Researcher: The target is an S-protein homolog from Oleaceae: MASKFCFSFLVLFLSLQFNISHARHKRSLPVIKFISALPKGSSPVIMNCKAGGYGRGSYTFKPVDNYLLKAVVNDTYYCLSTFGMKFTSVHAFDPARDKGHATIFWKVDLYGFSISYRNSSFKVDAPWESE

The starting design is an 87-residue minibinder: MSIEEEKEFMKEFAEQLFERLKAILDKNKNPKENPEVKKEVTKYARMIIRFIEKLKSLGYPSHFKGYDASADEIEAYLRALLRILEQ

Where do they meet?

Modeller: Mostly on the target's strands. The binder's first helix lies against target Asn48 to Lys50, Tyr78, Leu80, Thr82 and His91. Its second helix covers Thr82, Phe87 and the loop residues Met85 and Glu129 to Glu131. All structures and binding effects here are computed predictions, not laboratory measurements. Each mutant is compared with the reference, the best design so far.

Researcher: What does Phe51→Ile/Glu75→Leu do? Phe51, in the second helix, touches target Thr82 and Phe87, while Glu75, in the third, has no lasting contact.

Modeller: The mutant scores below the reference. Ile51 keeps Phe87 but loses Thr82, and Leu75 stays off the interface. Either mutation could be responsible.

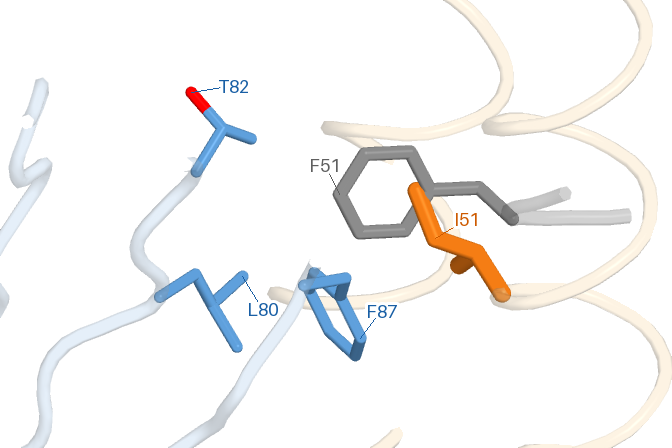
Phe51→Ile by target Leu80, Thr82 and Phe87, with the old side chain gray, the new one orange and target residues blue. Dashes in these pictures mark polar contacts in a single prediction; the text goes by what most predictions agree on, which may be fewer bonds.

Researcher: And Phe9→Trp? This first-helix ring rests against target Asn48, Cys49, Lys50, Tyr78 and Leu80.

Modeller: Predicted affinity decreases sharply, and no reliable binding pose emerges. The larger indole probably overfills the space.

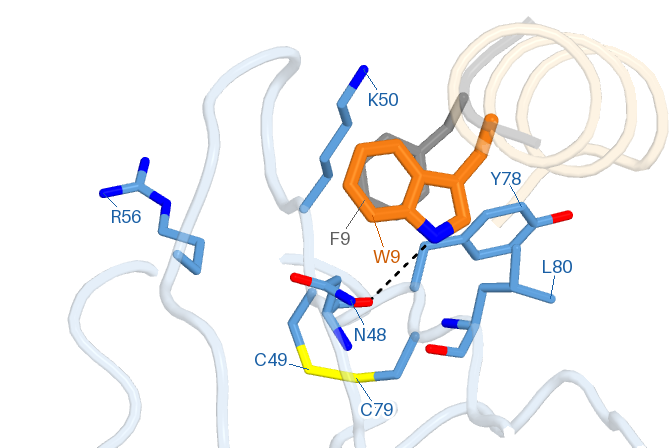
Phe9→Trp by target Asn48, Lys50, Tyr78 and Leu80.

Researcher: What about Arg50→Ile? Binder Arg50 hydrogen-bonds to the target backbone at Met85 and Ser130 and lies against Phe87 and Glu131.

Modeller: It ranks lower. Isoleucine still touches Phe87 and Glu131, but its side chain cannot form hydrogen bonds, which seems costly in this setting.

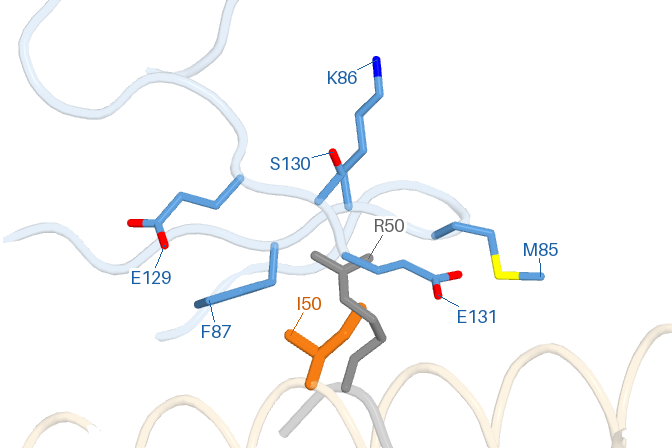
Arg50→Ile by target Met85, Phe87, Ser130 and Glu131.

Researcher: In the first helix, Glu6 touches target Tyr78 and hydrogen-bonds to His91, and Phe13 covers Leu80 and Thr82. How does Glu6→Val/Phe13→Thr fare?

Modeller: It is expected to be a much weaker binder, with no dependable placement. It removes a polar anchor and a large hydrophobic surface together, so their shares are unknown.

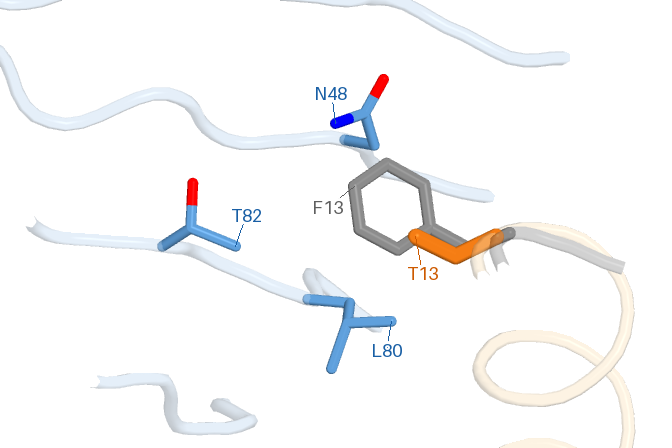
Phe13→Thr, overlaid on the reference pose, by target Asn48, Leu80 and Thr82.

Researcher: What if Arg50→Gln replaces the arginine that bonds to the target backbone?

Modeller: The mutant scores about level, so the reference stays. Glutamine keeps the Met85 hydrogen bond and the Phe87 and Glu131 contacts, losing the Ser130 bond. Here a neutral hydrogen-bond donor apparently suffices.

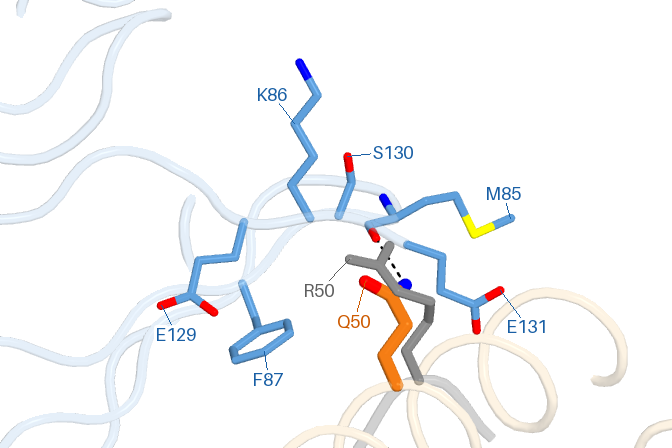
Arg50→Gln by target Met85, Phe87, Ser130 and Glu131.

Researcher: Met10, in the first helix, leans on target Leu80. What happens with Met10→Leu?

Modeller: That is computed to be strongly unfavorable, and the pose becomes uncertain. Both residues are hydrophobic, so shape is the likely issue: flexible, unbranched methionine may fit where leucine cannot.

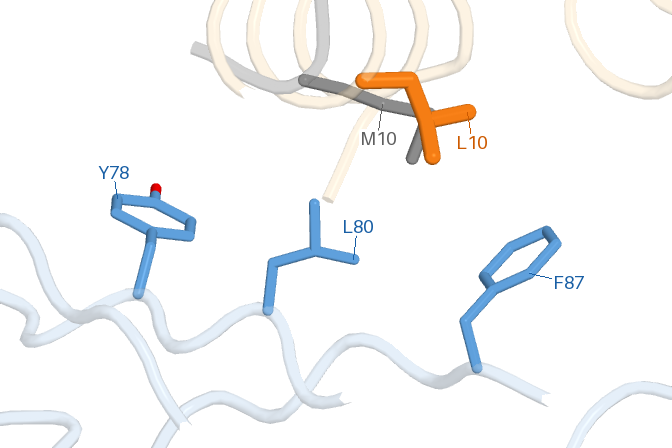
Met10→Leu by target Tyr78, Leu80 and Phe87.

Researcher: Consider Phe51→Ile/Glu53→Lys. Phe51 touches target Thr82 and Phe87, and nearby Glu53 has no stable partner.

Modeller: This ranks higher and becomes the reference. Lys53 forms a salt bridge with target Glu131, and Ile51 touches only Phe87. Binder Met10 and Phe13 now reach Phe87, and Lys43 reaches Gly84. Arg50 and Lys54 leave Phe87, and Arg50 loses its Ser130 bond. Reversing a charge beside an acidic loop plausibly helps, but neither mutation appears alone.

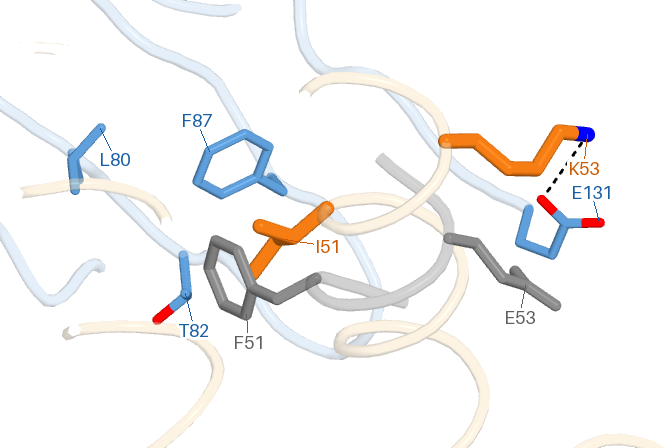
Phe51→Ile/Glu53→Lys by target Thr82, Phe87 and Glu131.

Researcher: In this reference, first-helix Glu12 makes a salt bridge with target Arg56. What does Glu12→Tyr do?

Modeller: Predicted affinity decreases steeply. Tyr12 finds no lasting partner. Binder Met47 gains target Lys86 and Phe87, but Ile49, Lys53 and Arg79 all lose Glu131. The charge pair may help position the whole binder.

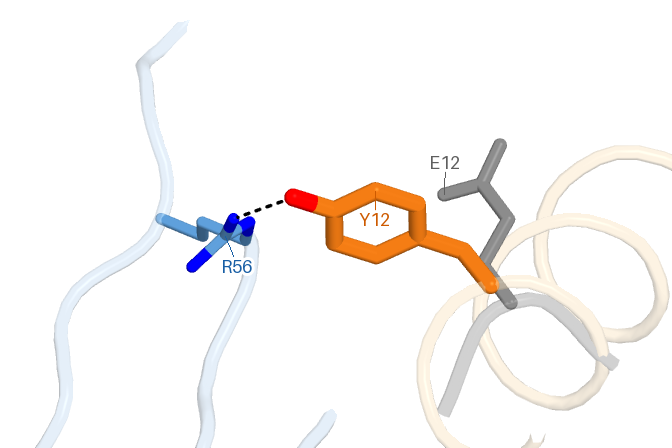
Glu12→Tyr by target Arg56.

Researcher: And Glu6→Val/Met10→Leu? Glu6 still meets target Tyr78 and His91, while Met10 now spans Leu80 and Phe87.

Modeller: It scores far below the reference and has no trustworthy pose. Leu10 alone did the same to the starting design, so this says little about Val6.

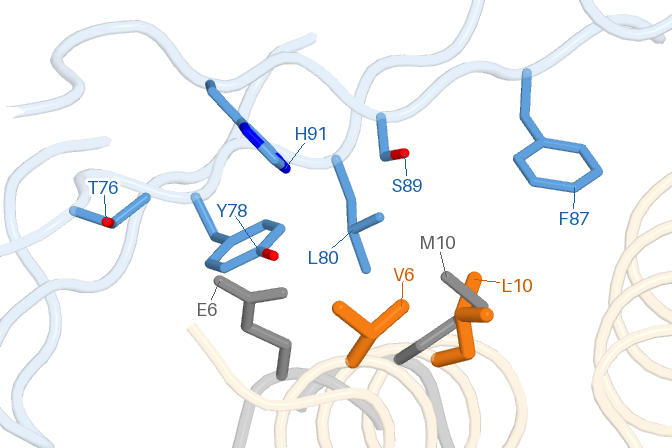
Glu6→Val/Met10→Leu by target Tyr78, Leu80, Phe87 and His91.

Researcher: How does Arg50→Ile fare in this background? Arg50 now touches target Ser130 and forms a salt bridge with Glu129.

Modeller: The mutant is expected to be a stronger binder and is carried forward. Ile50 nestles against Phe87, Glu129, Ser130 and Glu131. Arginine had already lost its backbone bonds, so replacing it probably costs less than before, and isoleucine restores contact with Phe87. The same mutation can have opposite effects as its neighbors change.

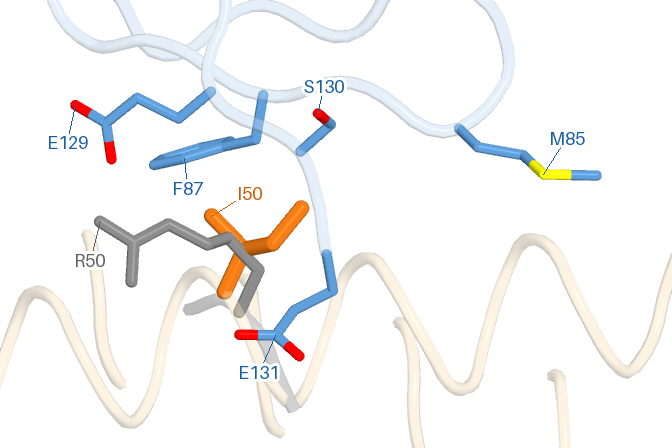
Arg50→Ile by target Phe87, Glu129, Ser130 and Glu131.

Researcher: At the binder's N-terminus, Met1 lies on target Lys50 and Tyr78. What about Met1→Ala?

Modeller: It is computed to be unfavorable. Ala1 holds neither contact, presumably being too short. Binder Glu12 gains a salt bridge with target Lys50, while Met10 loses Phe87.

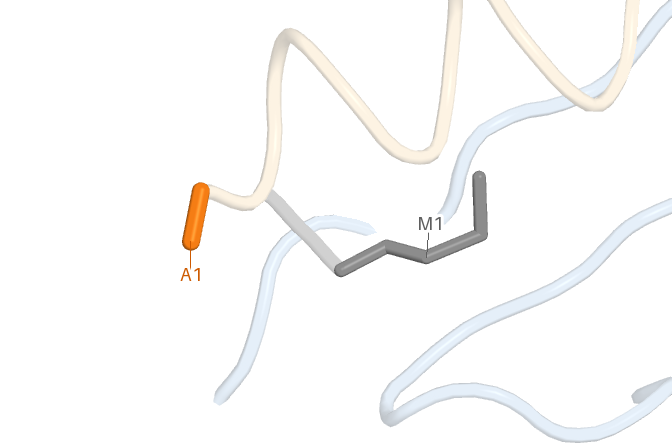
Met1→Ala, with the earlier binder overlaid on the new pose.

Researcher: Take Phe9→His/Arg79→His. Phe9 sits among target Asn48 to Lys50, Tyr78 and Leu80, and third-helix Arg79 pairs with Glu131.

Modeller: This ranks far lower, without a convincing pose. Histidine is more polar than phenylalanine and, unlike arginine, mostly uncharged. Either change could weaken its end of the interface.

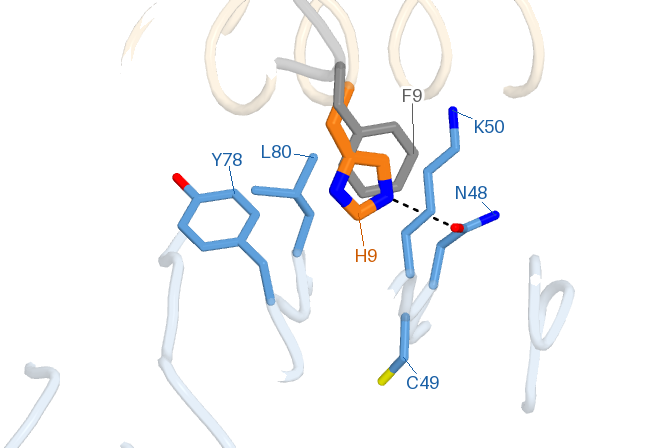
Phe9→His by target Asn48, Lys50, Tyr78 and Leu80.

Researcher: And Phe13→Lys/Arg79→Lys? Phe13 covers target Leu80, Thr82 and Phe87, and Arg79 has its Glu131 salt bridge.

Modeller: Predicted affinity decreases. Lys13 keeps Leu80 and hydrogen-bonds to target Asn48, but leaves Thr82 and Phe87. Lys79 loses the bridge despite retaining the charge. Both losses could contribute.

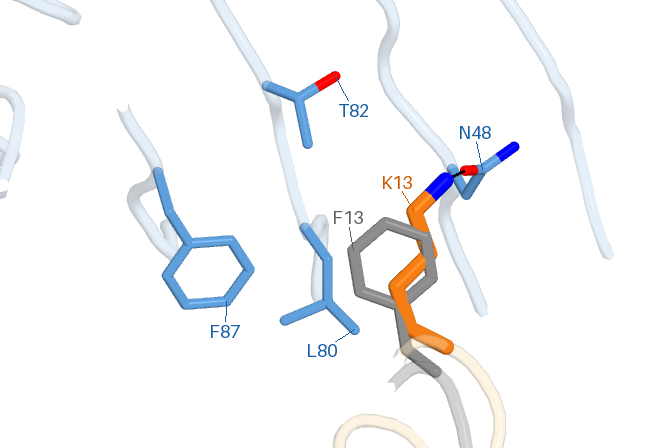
Phe13→Lys by target Asn48, Leu80, Thr82 and Phe87.

Researcher: Met47, in the second helix, contacts target Thr82 and Met85. What does Met47→Ile do?

Modeller: It scores above the reference and replaces it. Ile47 keeps both contacts and adds Phe87, though binder Met10 loses that ring. A compact, branched side chain probably fills this hydrophobic patch more snugly.

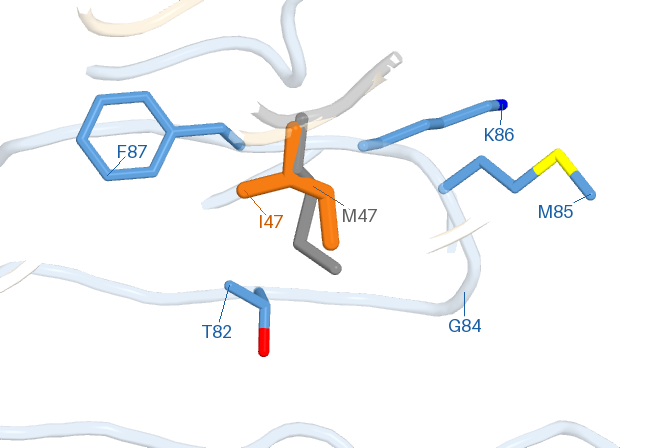
Met47→Ile by target Thr82, Met85 and Phe87.

Researcher: What about Asp26→Lys, at a first-helix position with no sustained target contact?

Modeller: Predicted affinity is essentially unchanged, and Asp26 stays. Lysine also finds no partner, so the charge is probably too remote to matter.

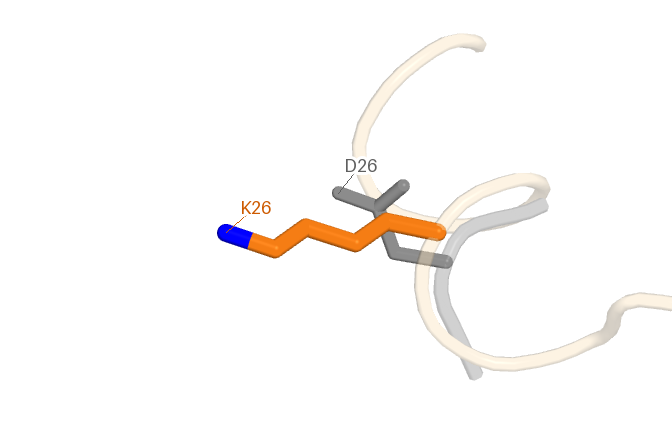
Asp26→Lys, with no target residue nearby.

Researcher: Lys39, in the second helix, only grazes target Met85. How about Lys39→Tyr?

Modeller: It ranks about the same and is not kept. Tyrosine does settle against Met85, but an added contact at the rim apparently brings little.

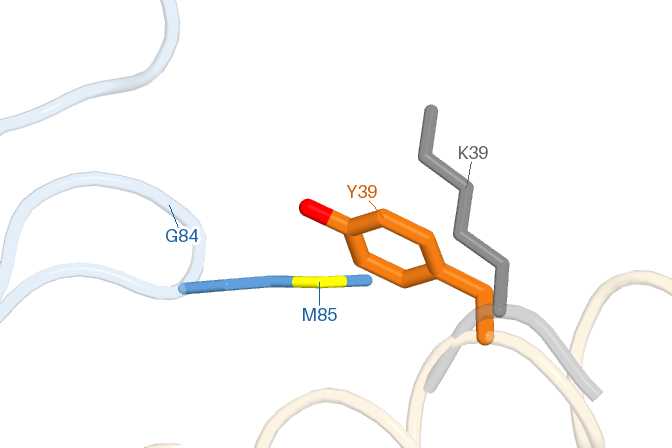
Lys39→Tyr by target Gly84 and Met85.

Researcher: In that helix, Arg46 touches target Met85 and hydrogen-bonds to the Glu131 backbone, and Ile49 touches Glu131. What does Arg46→Lys/Ile49→Val do?

Modeller: It is computed to be roughly neutral, leaving the reference in place. Lys46 touches Met85 and Glu131 without the hydrogen bond, and Val49 still reaches Glu131. Similar chemistry seems sufficient here.

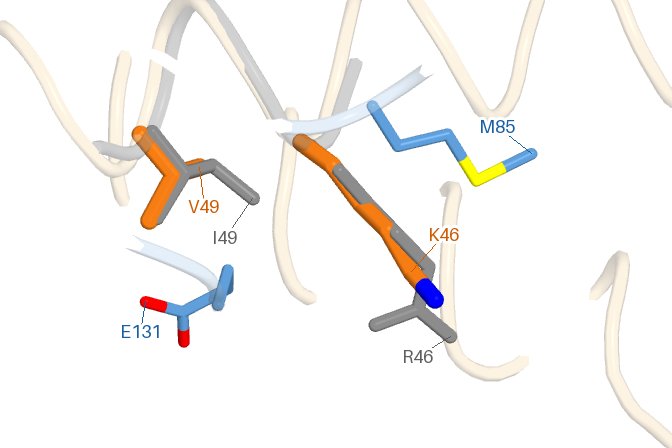
Arg46→Lys/Ile49→Val by target Met85 and Glu131.

Researcher: And Phe9→Tyr/Gln87→Ser? Phe9 still lies between target Asn48 to Lys50, Tyr78 and Leu80, while binder Gln87 is a terminal residue off the interface.

Modeller: The pair scores on a par with the reference and is not adopted. Tyr9 keeps most of the packing and hydrogen-bonds to the target backbone at Asn48 and Cys49. Binder Met10 regains Phe87, and Ser87 has no stable contact. Those bonds may just offset the cost of burying a hydroxyl.

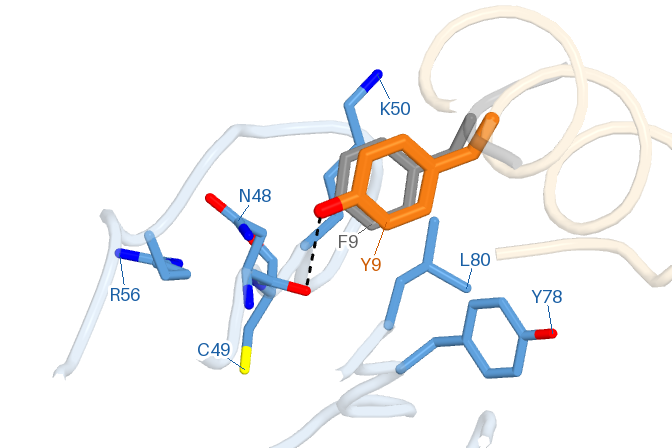
Phe9→Tyr by target Asn48, Cys49, Tyr78 and Leu80.

Researcher: What about Arg46→Lys alone, where arginine meets target Met85 and the Glu131 backbone?

Modeller: Predicted affinity holds about steady, and Arg46 stays. Lysine again touches both residues without the hydrogen bond, suggesting that bond is dispensable.

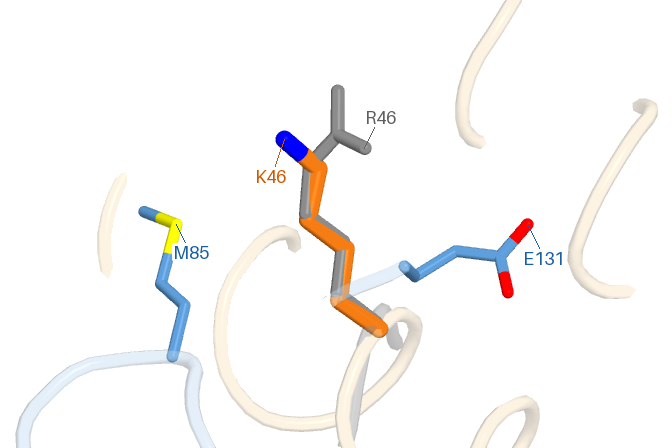
Arg46→Lys by target Met85 and Glu131.

Researcher: Which design comes out best overall?

Modeller: The one carrying Met47→Ile/Arg50→Ile/Phe51→Ile/Glu53→Lys. It ranks far higher than the start, and its interface is predicted with confidence.

Its sequence is: MSIEEEKEFMKEFAEQLFERLKAILDKNKNPKENPEVKKEVTKYARIIIIIIKKLKSLGYPSHFKGYDASADEIEAYLRALLRILEQ

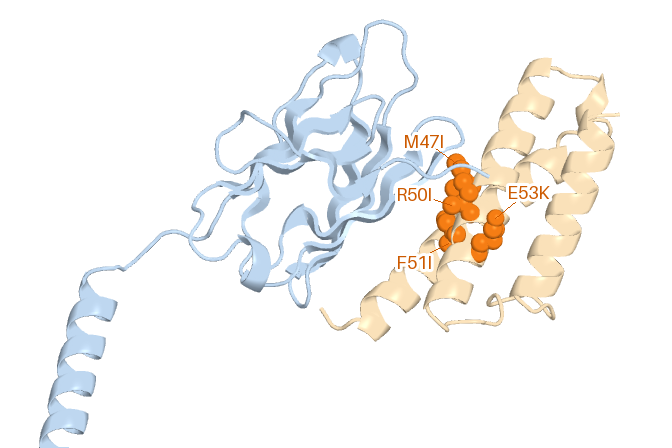
The final complex, with the target pale blue, the binder pale orange and the side chains changed from the start as orange spheres.

Researcher: So what does this target want from a binder?

Modeller: The predictions favor a closely fitted hydrophobic center with charge pairs around it. Over target Tyr78 and Leu80, they favor a phenylalanine-sized ring at binder position 9 and methionine at 10, with Met1 covering the edge. Phe13 and Glu6 look worth keeping, although both were changed only in pairs.

Around target Phe87, the favored design has isoleucines at 47, 50 and 51, with Ile50 helping only in the Ile51/Lys53 background. At the edges, binder Glu12 pairs with target Arg56, while Lys53 and Arg79 pair with Glu131, and Lys54 with Glu129. Positions 26, 39, 46 and 49 tolerate the replacements tried.

The predictions argue against tryptophan at 9, leucine at 10, alanine at 1 and tyrosine in place of the acid at 12. They also caution against removing a side chain's bonds to the target backbone at 50 while the pose still relies on them.